User: The target is condensin complex subunit 1 C-terminal domain-containing protein, from Gnathostomata, possibly a single domain.

Target sequence: MPQPPAPPPGATAIVYADLIPDLIMKLRTELDEIQELILKTLHFCLLVDTKHALHAEGISVLKTKLKHSSALIRSLAAQALIDISVPLEGKNKVCEEKVIPILVELLSDPESEVRASAAGALMFATITTQGE

Starting nanobody, numbered sequentially: QVQLQESGGGLVQAGGSLRLSCTASGRTEGIVLMGWFRQAPGKEREFVATVTVSKGLTDYADSVKGRFTISRDNAKNTVYLQMNSLKPEDTAVYYCAALSLDPVDENRASFYWGQGTQVTVSS

Modelled complex:
Amino acid sequence: MPQPPAPPPGATAIVYADLIPDLIMKLRTELDEIQELILKTLHFCLLVDTKHALHAEGISVLKTKLKHSSALIRSLAAQALIDISVPLEGKNKVCEEKVIPILVELLSDPESEVRASAAGALMFATITTQGE
Amino acid sequence: QVQLQESGGGLVQAGGSLRLSCTASGRTEGIVLMGWFRQAPGKEREFVATVTVSKGLTDYADSVKGRFTISRDNAKNTVYLQMNSLKPEDTAVYYCAALSLDPVDENRASFYWGQGTQVTVSS
Repeated sequence: MPQPPAPPPGATAIVYADLIPDLIMKLRTELDEIQELILKTLHFCLLVDTKHALHAEGISVLKTKLKHSSALIRSLAAQALIDISVPLEGKNKVCEEKVIPILVELLSDPESEVRASAAGALMFATITTQGE
Repeated sequence: QVQLQESGGGLVQAGGSLRLSCTASGRTEGIVLMGWFRQAPGKEREFVATVTVSKGLTDYADSVKGRFTISRDNAKNTVYLQMNSLKPEDTAVYYCAALSLDPVDENRASFYWGQGTQVTVSS
């Protein structure tokens, strides 16, 4: 097995300083440009640790961003949902929070990046553990 | 309860072409998306191309744009992947995939996978 990749320095610092819940909270209310930066940062943080985001209502907040007027924010939110759906707890929570129907709507989104990210999120949220 | 049957894989020289096909059977009325993913040895399964059932919207991975074309049979339940200008880095097991919504519970969906078909591109 190859060594796990070194985490990006900024994402690791955020995780070790326990800042993921603060990022989730700020995602709710910041200006669009800041929301974009937060979502990009969360992608890297979620590669390191998903537990703190799950326990900070991360899926609920990400769900609201799937309906944002900005295609970039919709795409980045779907991408974060891919990351948070890797562990079984995330998969279960995506179903519990009723995210699946919204992701299905995004399969017809006018922007191709949103459609691709939504398909990815649906794949990870619905993959069974059978043989894979 | 969706079964996917792929065909069309094989060995081809770089620059060549292959056409993959995939037919869905079983309870297919809930299928909203069909497509192709691939997995090279030691790598994660990756997106290649998808097509939506209702509107026929297609999407491609950047690495295959302009070379691969996904299409769907008008009789439905069959998708094709035309792979042109093949490169050694396209070598992988190609999996057909379908996303199906549960007819009763809209909060449930399932991704179904075929058994995969090997594509090998030699230099």

All structures and outcomes here come from computer prediction, not laboratory measurement.

In the binder's CDR3, N107 rests against target K98 and P101. Where does N107M stand relative to the starting baseline?

Reply: Behind it in predicted binding. The model finds no reliable placement for this candidate. A short polar amide may suit the lysine's neighborhood better than a long hydrophobic chain.

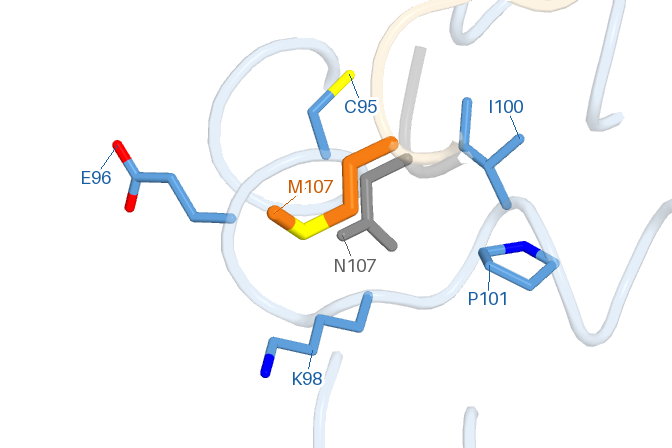
N107M near target K98 and P101, with the old side chain gray, the new one orange and target residues blue. Throughout, dashed lines are the polar contacts of just the one model drawn; a bond that most other predictions lack is treated as absent in the text.

User: Binder L33 in CDR1 grazes target L107 and A119, and L99 in CDR3 meets target L122. Would L33S with L99P make binding worse or better?

Reply: Much worse, the model predicts, and the docking becomes uncertain. Both mutations remove hydrophobic bulk, and proline constrains the backbone, so either could be responsible.

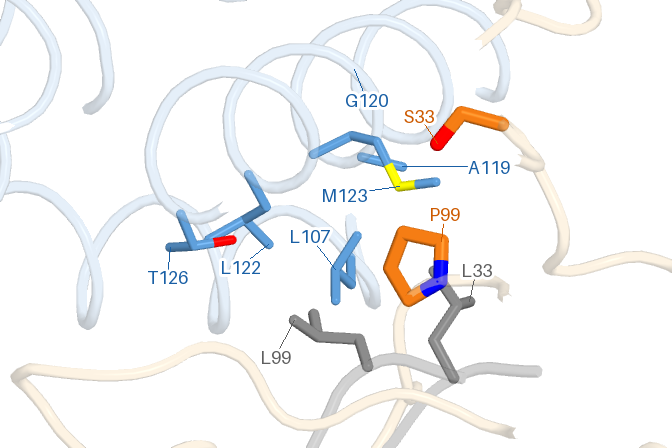
L33S and L99P with target L107, A119, L122 and M123.

User: Binder L99 meets target L122, while S110 in CDR3 brushes target T126. Do L99I and S110G give a stronger or weaker binder?

Reply: A much stronger one in prediction, so this becomes the baseline. Both positions keep their partners. Binder V32, L33 and F111 now settle against target L107, A119 and T126 respectively, while binder W113 leaves target M123. Isoleucine's branching or glycine's flexibility may seat the loops better, but their contributions are not separated.

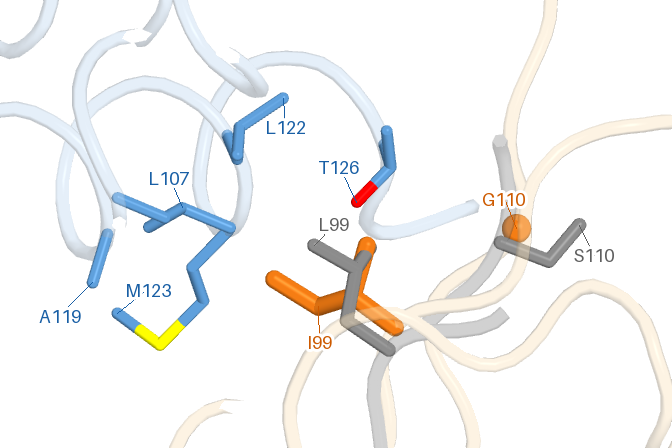
L99I and S110G near target L122, M123 and T126.

User: Binder L57 in CDR2 lies against target S108 and R115. What happens with L57F?

Reply: Predicted binding improves greatly, and L57F joins the baseline. The ring keeps both partners and binder I99 gains target M123, although binder D59 loses its salt bridge to target R115. A flat aromatic face probably suits the arginine, perhaps through a cation–π interaction.

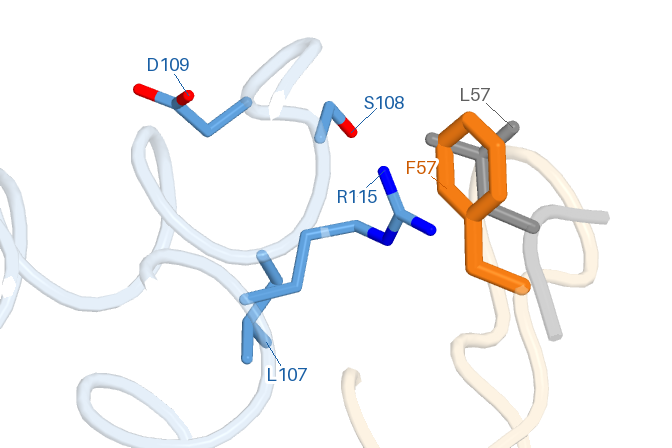
L57F beside target S108 and R115.

User: Binder L33 now sits against target A119. How does L33N rank against the baseline?

Reply: The baseline is predicted to bind more strongly. Asparagine only skims A119, and binder I99 and N107 lose target M123 and P101 respectively. A polar amide is probably a poor match for this nonpolar patch.

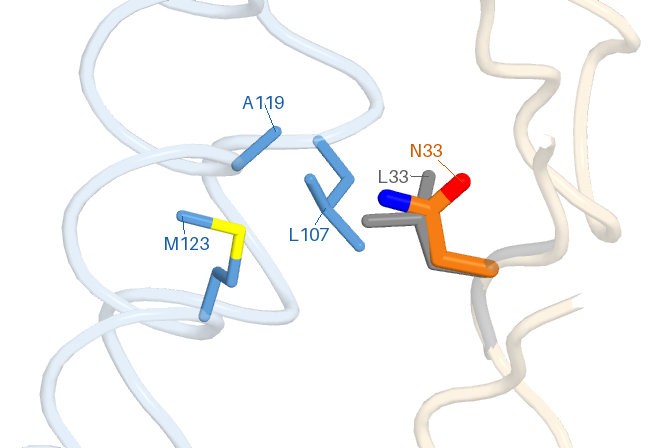
L33N with target L107, A119 and M123.

User: Binder A109 in CDR3 lightly touches target I100 and T126. Where does A109I stand?

Reply: Far behind in the prediction. Isoleucine engages target I100, L122, A125 and T126, but the binder shifts, separating its V32 from target V104 and its F111 from target I127. The added bulk seems to gain local contact at the expense of overall fit.

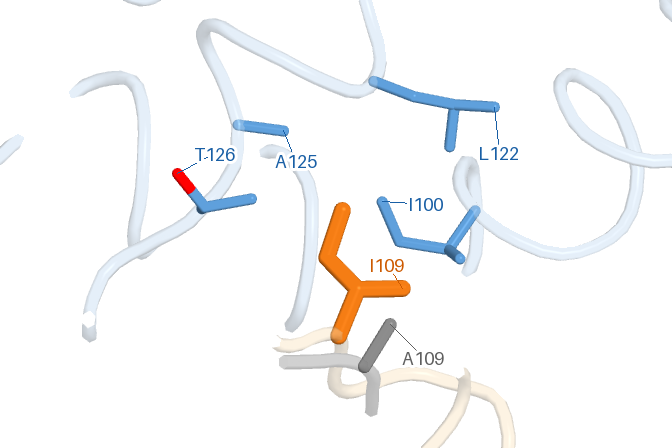
A109I among target I100, L122, A125 and T126.

User: Binder K55 in CDR2 leans on target S108. Would K55G make binding worse or better?

Reply: Worse, as modelled. Glycine holds no lasting contact. Binder L33, T50 and F57 gain target L107, M123 and A116 respectively, but binder F37, F57 and N107 lose target M123, S108 and P101. Lysine's long chain may help steady CDR2 against the target.

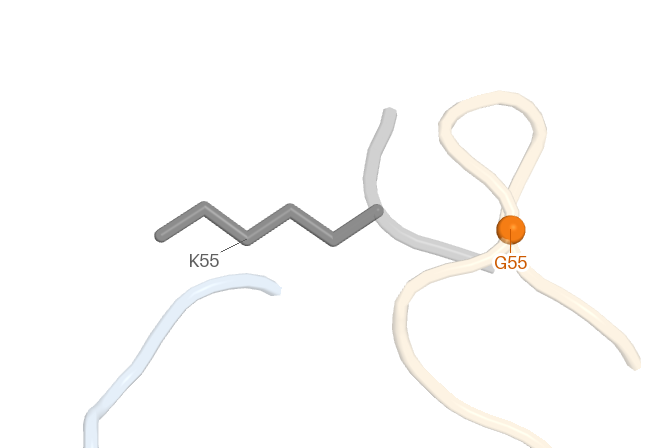
K55G, with the old binder laid onto the new pose and no target residue near enough to draw.

User: Binder F57 covers target S108 and R115, and G110 grazes target T126. Is a candidate with F57L and G110S stronger or weaker?

Reply: Weaker, by prediction. Leucine keeps R115 but not S108, while serine brushes T126 as glycine did. Losing the ring is the likelier cause, given the earlier effect of L57F alone.

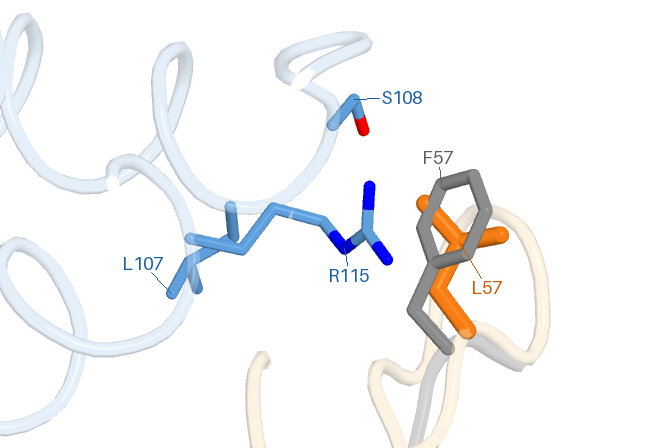
F57L near target L107, S108 and R115.

User: Binder F111 in CDR3 contacts target M123, T126 and I127. What happens if F111W accompanies F57L, at the S108 and R115 site?

Reply: Predicted binding gets much weaker. Leucine keeps both partners, but the pose moves, with tryptophan meeting target M123 and T128 and forming a backbone hydrogen bond with target T129. Binder S54 hydrogen-bonds to target S108 and the D59 salt bridge returns, yet binder L33 and I99 lose target A119 and M123. Tryptophan may be too large, compounding the loss of F57.

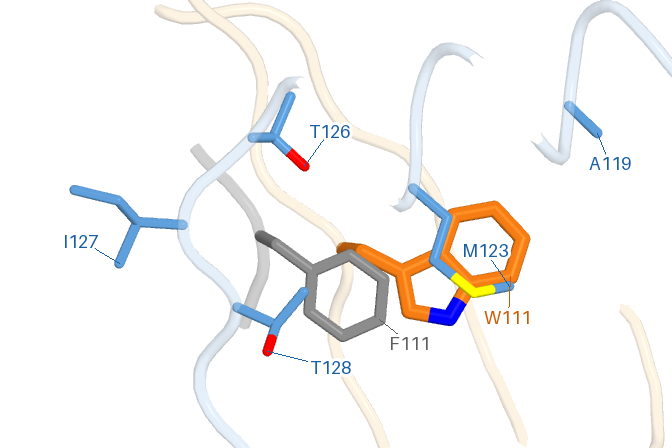
F111W with target M123, T126, I127 and T128.

User: Binder V32 in CDR1 contacts target V104 and L107, and T52 in CDR2 also meets that leucine. How does V32N with T52L rank?

Reply: The baseline is far stronger in prediction, and the candidate has no dependable pose. Asparagine may bring polarity to a hydrophobic patch, or leucine may crowd it.

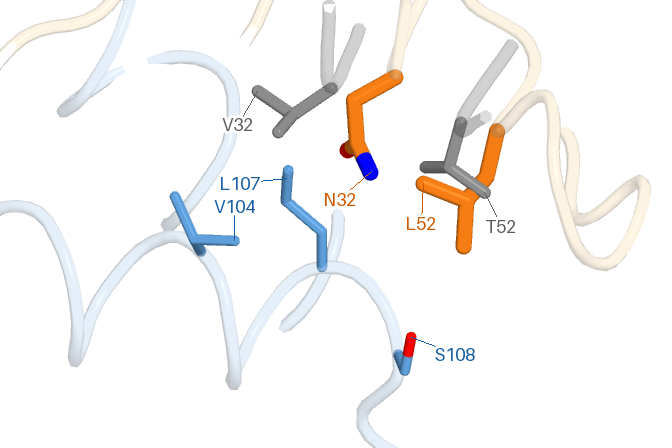
V32N and T52L near target V104, L107 and S108.

User: Returning to binder F57, against target S108 and R115, where does F57I stand?

Reply: Behind the baseline, as computed. Isoleucine keeps both partners and the D59 salt bridge reappears, but binder I99 loses target M123 and binder L33 trades target A119 for L107. Hydrophobicity alone apparently cannot replace the ring.

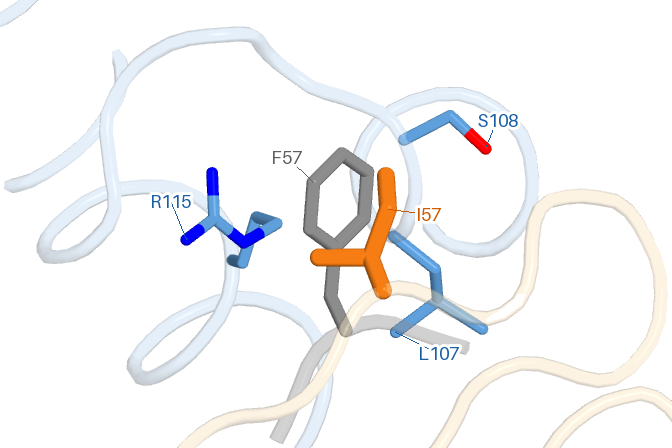
F57I beside target S108 and R115.

User: Binder S54 in CDR2 skims target S108, which F57 contacts along with R115. Would S54L with F57Y be worse or better?

Reply: Neither, in prediction, so the baseline stays. Tyrosine keeps both partners and leucine still only skims S108. The ring probably does the same job, with position 54 too peripheral to add much.

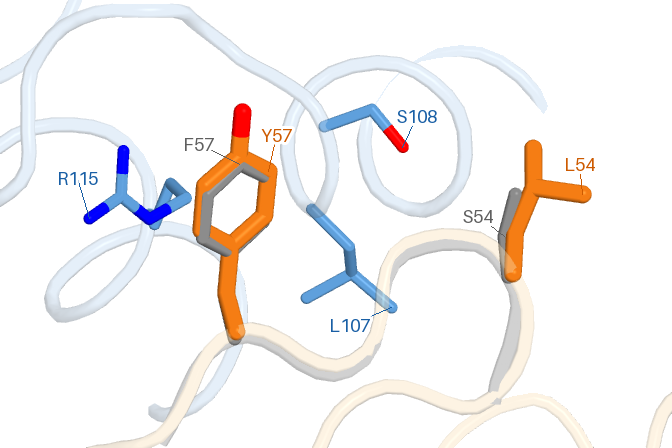
S54L and F57Y with target L107, S108 and R115.

User: Binder F57 meets target S108 and R115, and A109 grazes target I100 and T126. Do F57R and A109D give a stronger or weaker binder?

Reply: A much weaker one is predicted, with no trustworthy placement. Arginine could repel R115, and aspartate could put a charge against hydrophobic surface, but neither is isolated.

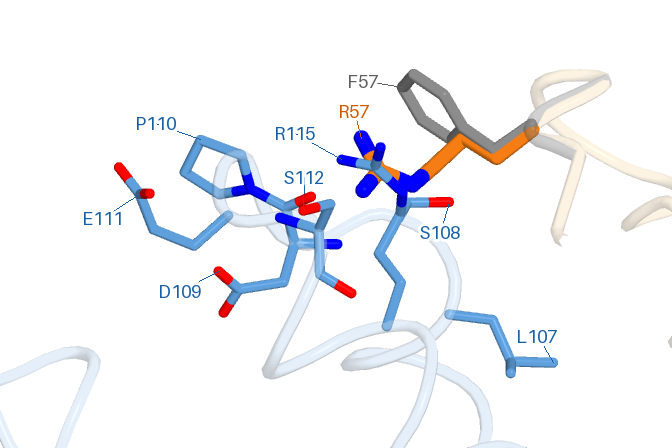
F57R near target S108 and R115, with the candidate laid onto the earlier design's pose.

User: Binder I99 contacts target L122 and M123, with A109 lightly against target I100 and T126. What happens with I99W and A109L?

Reply: Modelled binding gets weaker. Tryptophan leaves L122, contacting M123 and T126 and hydrogen-bonding to the latter, while leucine meets L122 and T126. Binder F111 loses target M123, and binder N107 loses target P101. Together, the larger side chains may crowd their neighbors off the surface.

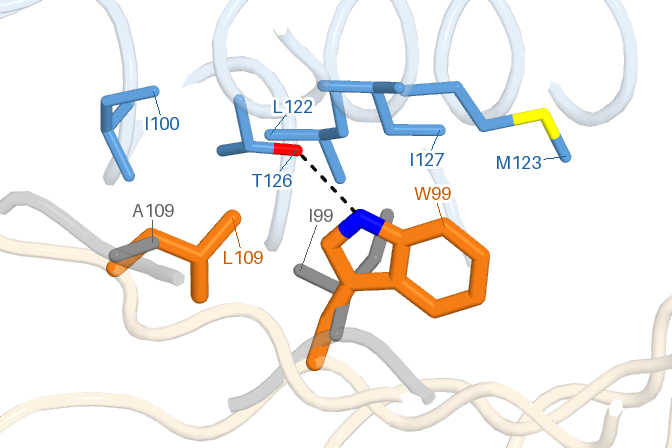
I99W and A109L among target I100, L122, M123 and T126.

User: Again at binder F57, facing target S108 and R115, how does F57N rank?

Reply: The prediction favors the baseline. Asparagine keeps R115 and hydrogen-bonds to the backbone of target L107, but loses S108. That bond seemingly cannot repay the lost aromatic surface.

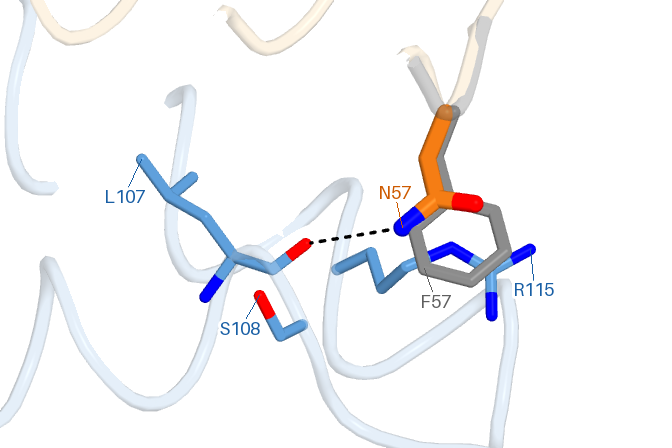
F57N with target L107, S108 and R115.

User: With binder F57 on target S108 and R115, and G110 brushing target T126, where does F57Y with G110S stand?

Reply: About level in predicted binding, leaving the baseline unchanged. Both positions keep their contacts, while binder T50 gains target M123 and binder N107 loses target P101. This supports the ring's importance and suggests glycine is dispensable, hinting that L99I mattered more in the earlier pair.

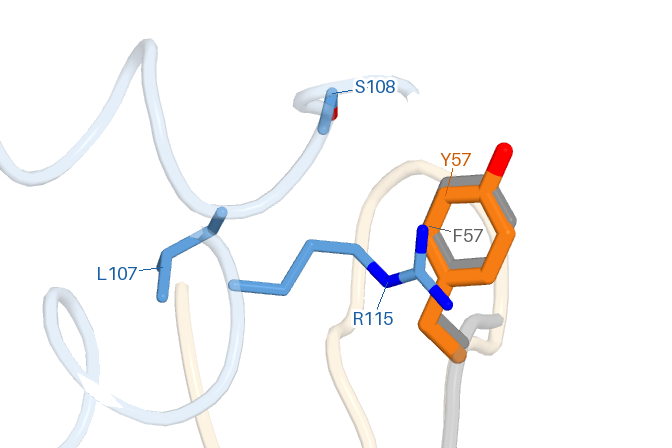
F57Y beside target S108 and R115.

User: Which design is best overall, and what does this target want?

Reply: The best carries L57F, L99I and S110G, with a confidently modelled interface and far better predicted binding than the start.

Its sequence is: QVQLQESGGGLVQAGGSLRLSCTASGRTEGIVLMGWFRQAPGKEREFVATVTVSKGFTDYADSVKGRFTISRDNAKNTVYLQMNSLKPEDTAVYYCAAISLDPVDENRAGFYWGQGTQVTVSS

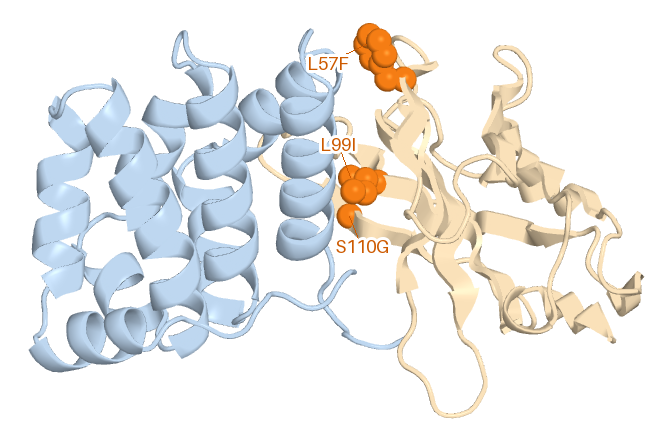
The final complex, with the target pale blue, the binder pale orange and side chains changed from the start as orange spheres.

The predictions favor an aromatic ring at binder position 57, against target S108 and R115. Phenylalanine serves, and tyrosine looks comparable in the pairs tried. The ring appears to matter more than the D59 salt bridge.

Across the target's hydrophobic helical face, they favor moderately sized nonpolar side chains: binder V32 on target V104 and L107, L33 on A119, I99 on L122 and M123, and F111 on M123, T126 and I127. Apart from L33, that evidence comes from paired mutations. They also favor keeping binder K55 by target S108, N107 by target K98 and P101, and a small residue at binder position 109.

The predictions disfavor aliphatic or small polar replacements at 57, asparagine at 33 and bulk at 109. Tryptophan at 99 or 111 and new charges at 57 or 109 also look unfavorable, though only tried in combination. Extra contacts seem to help only when the rest of the interface stays seated.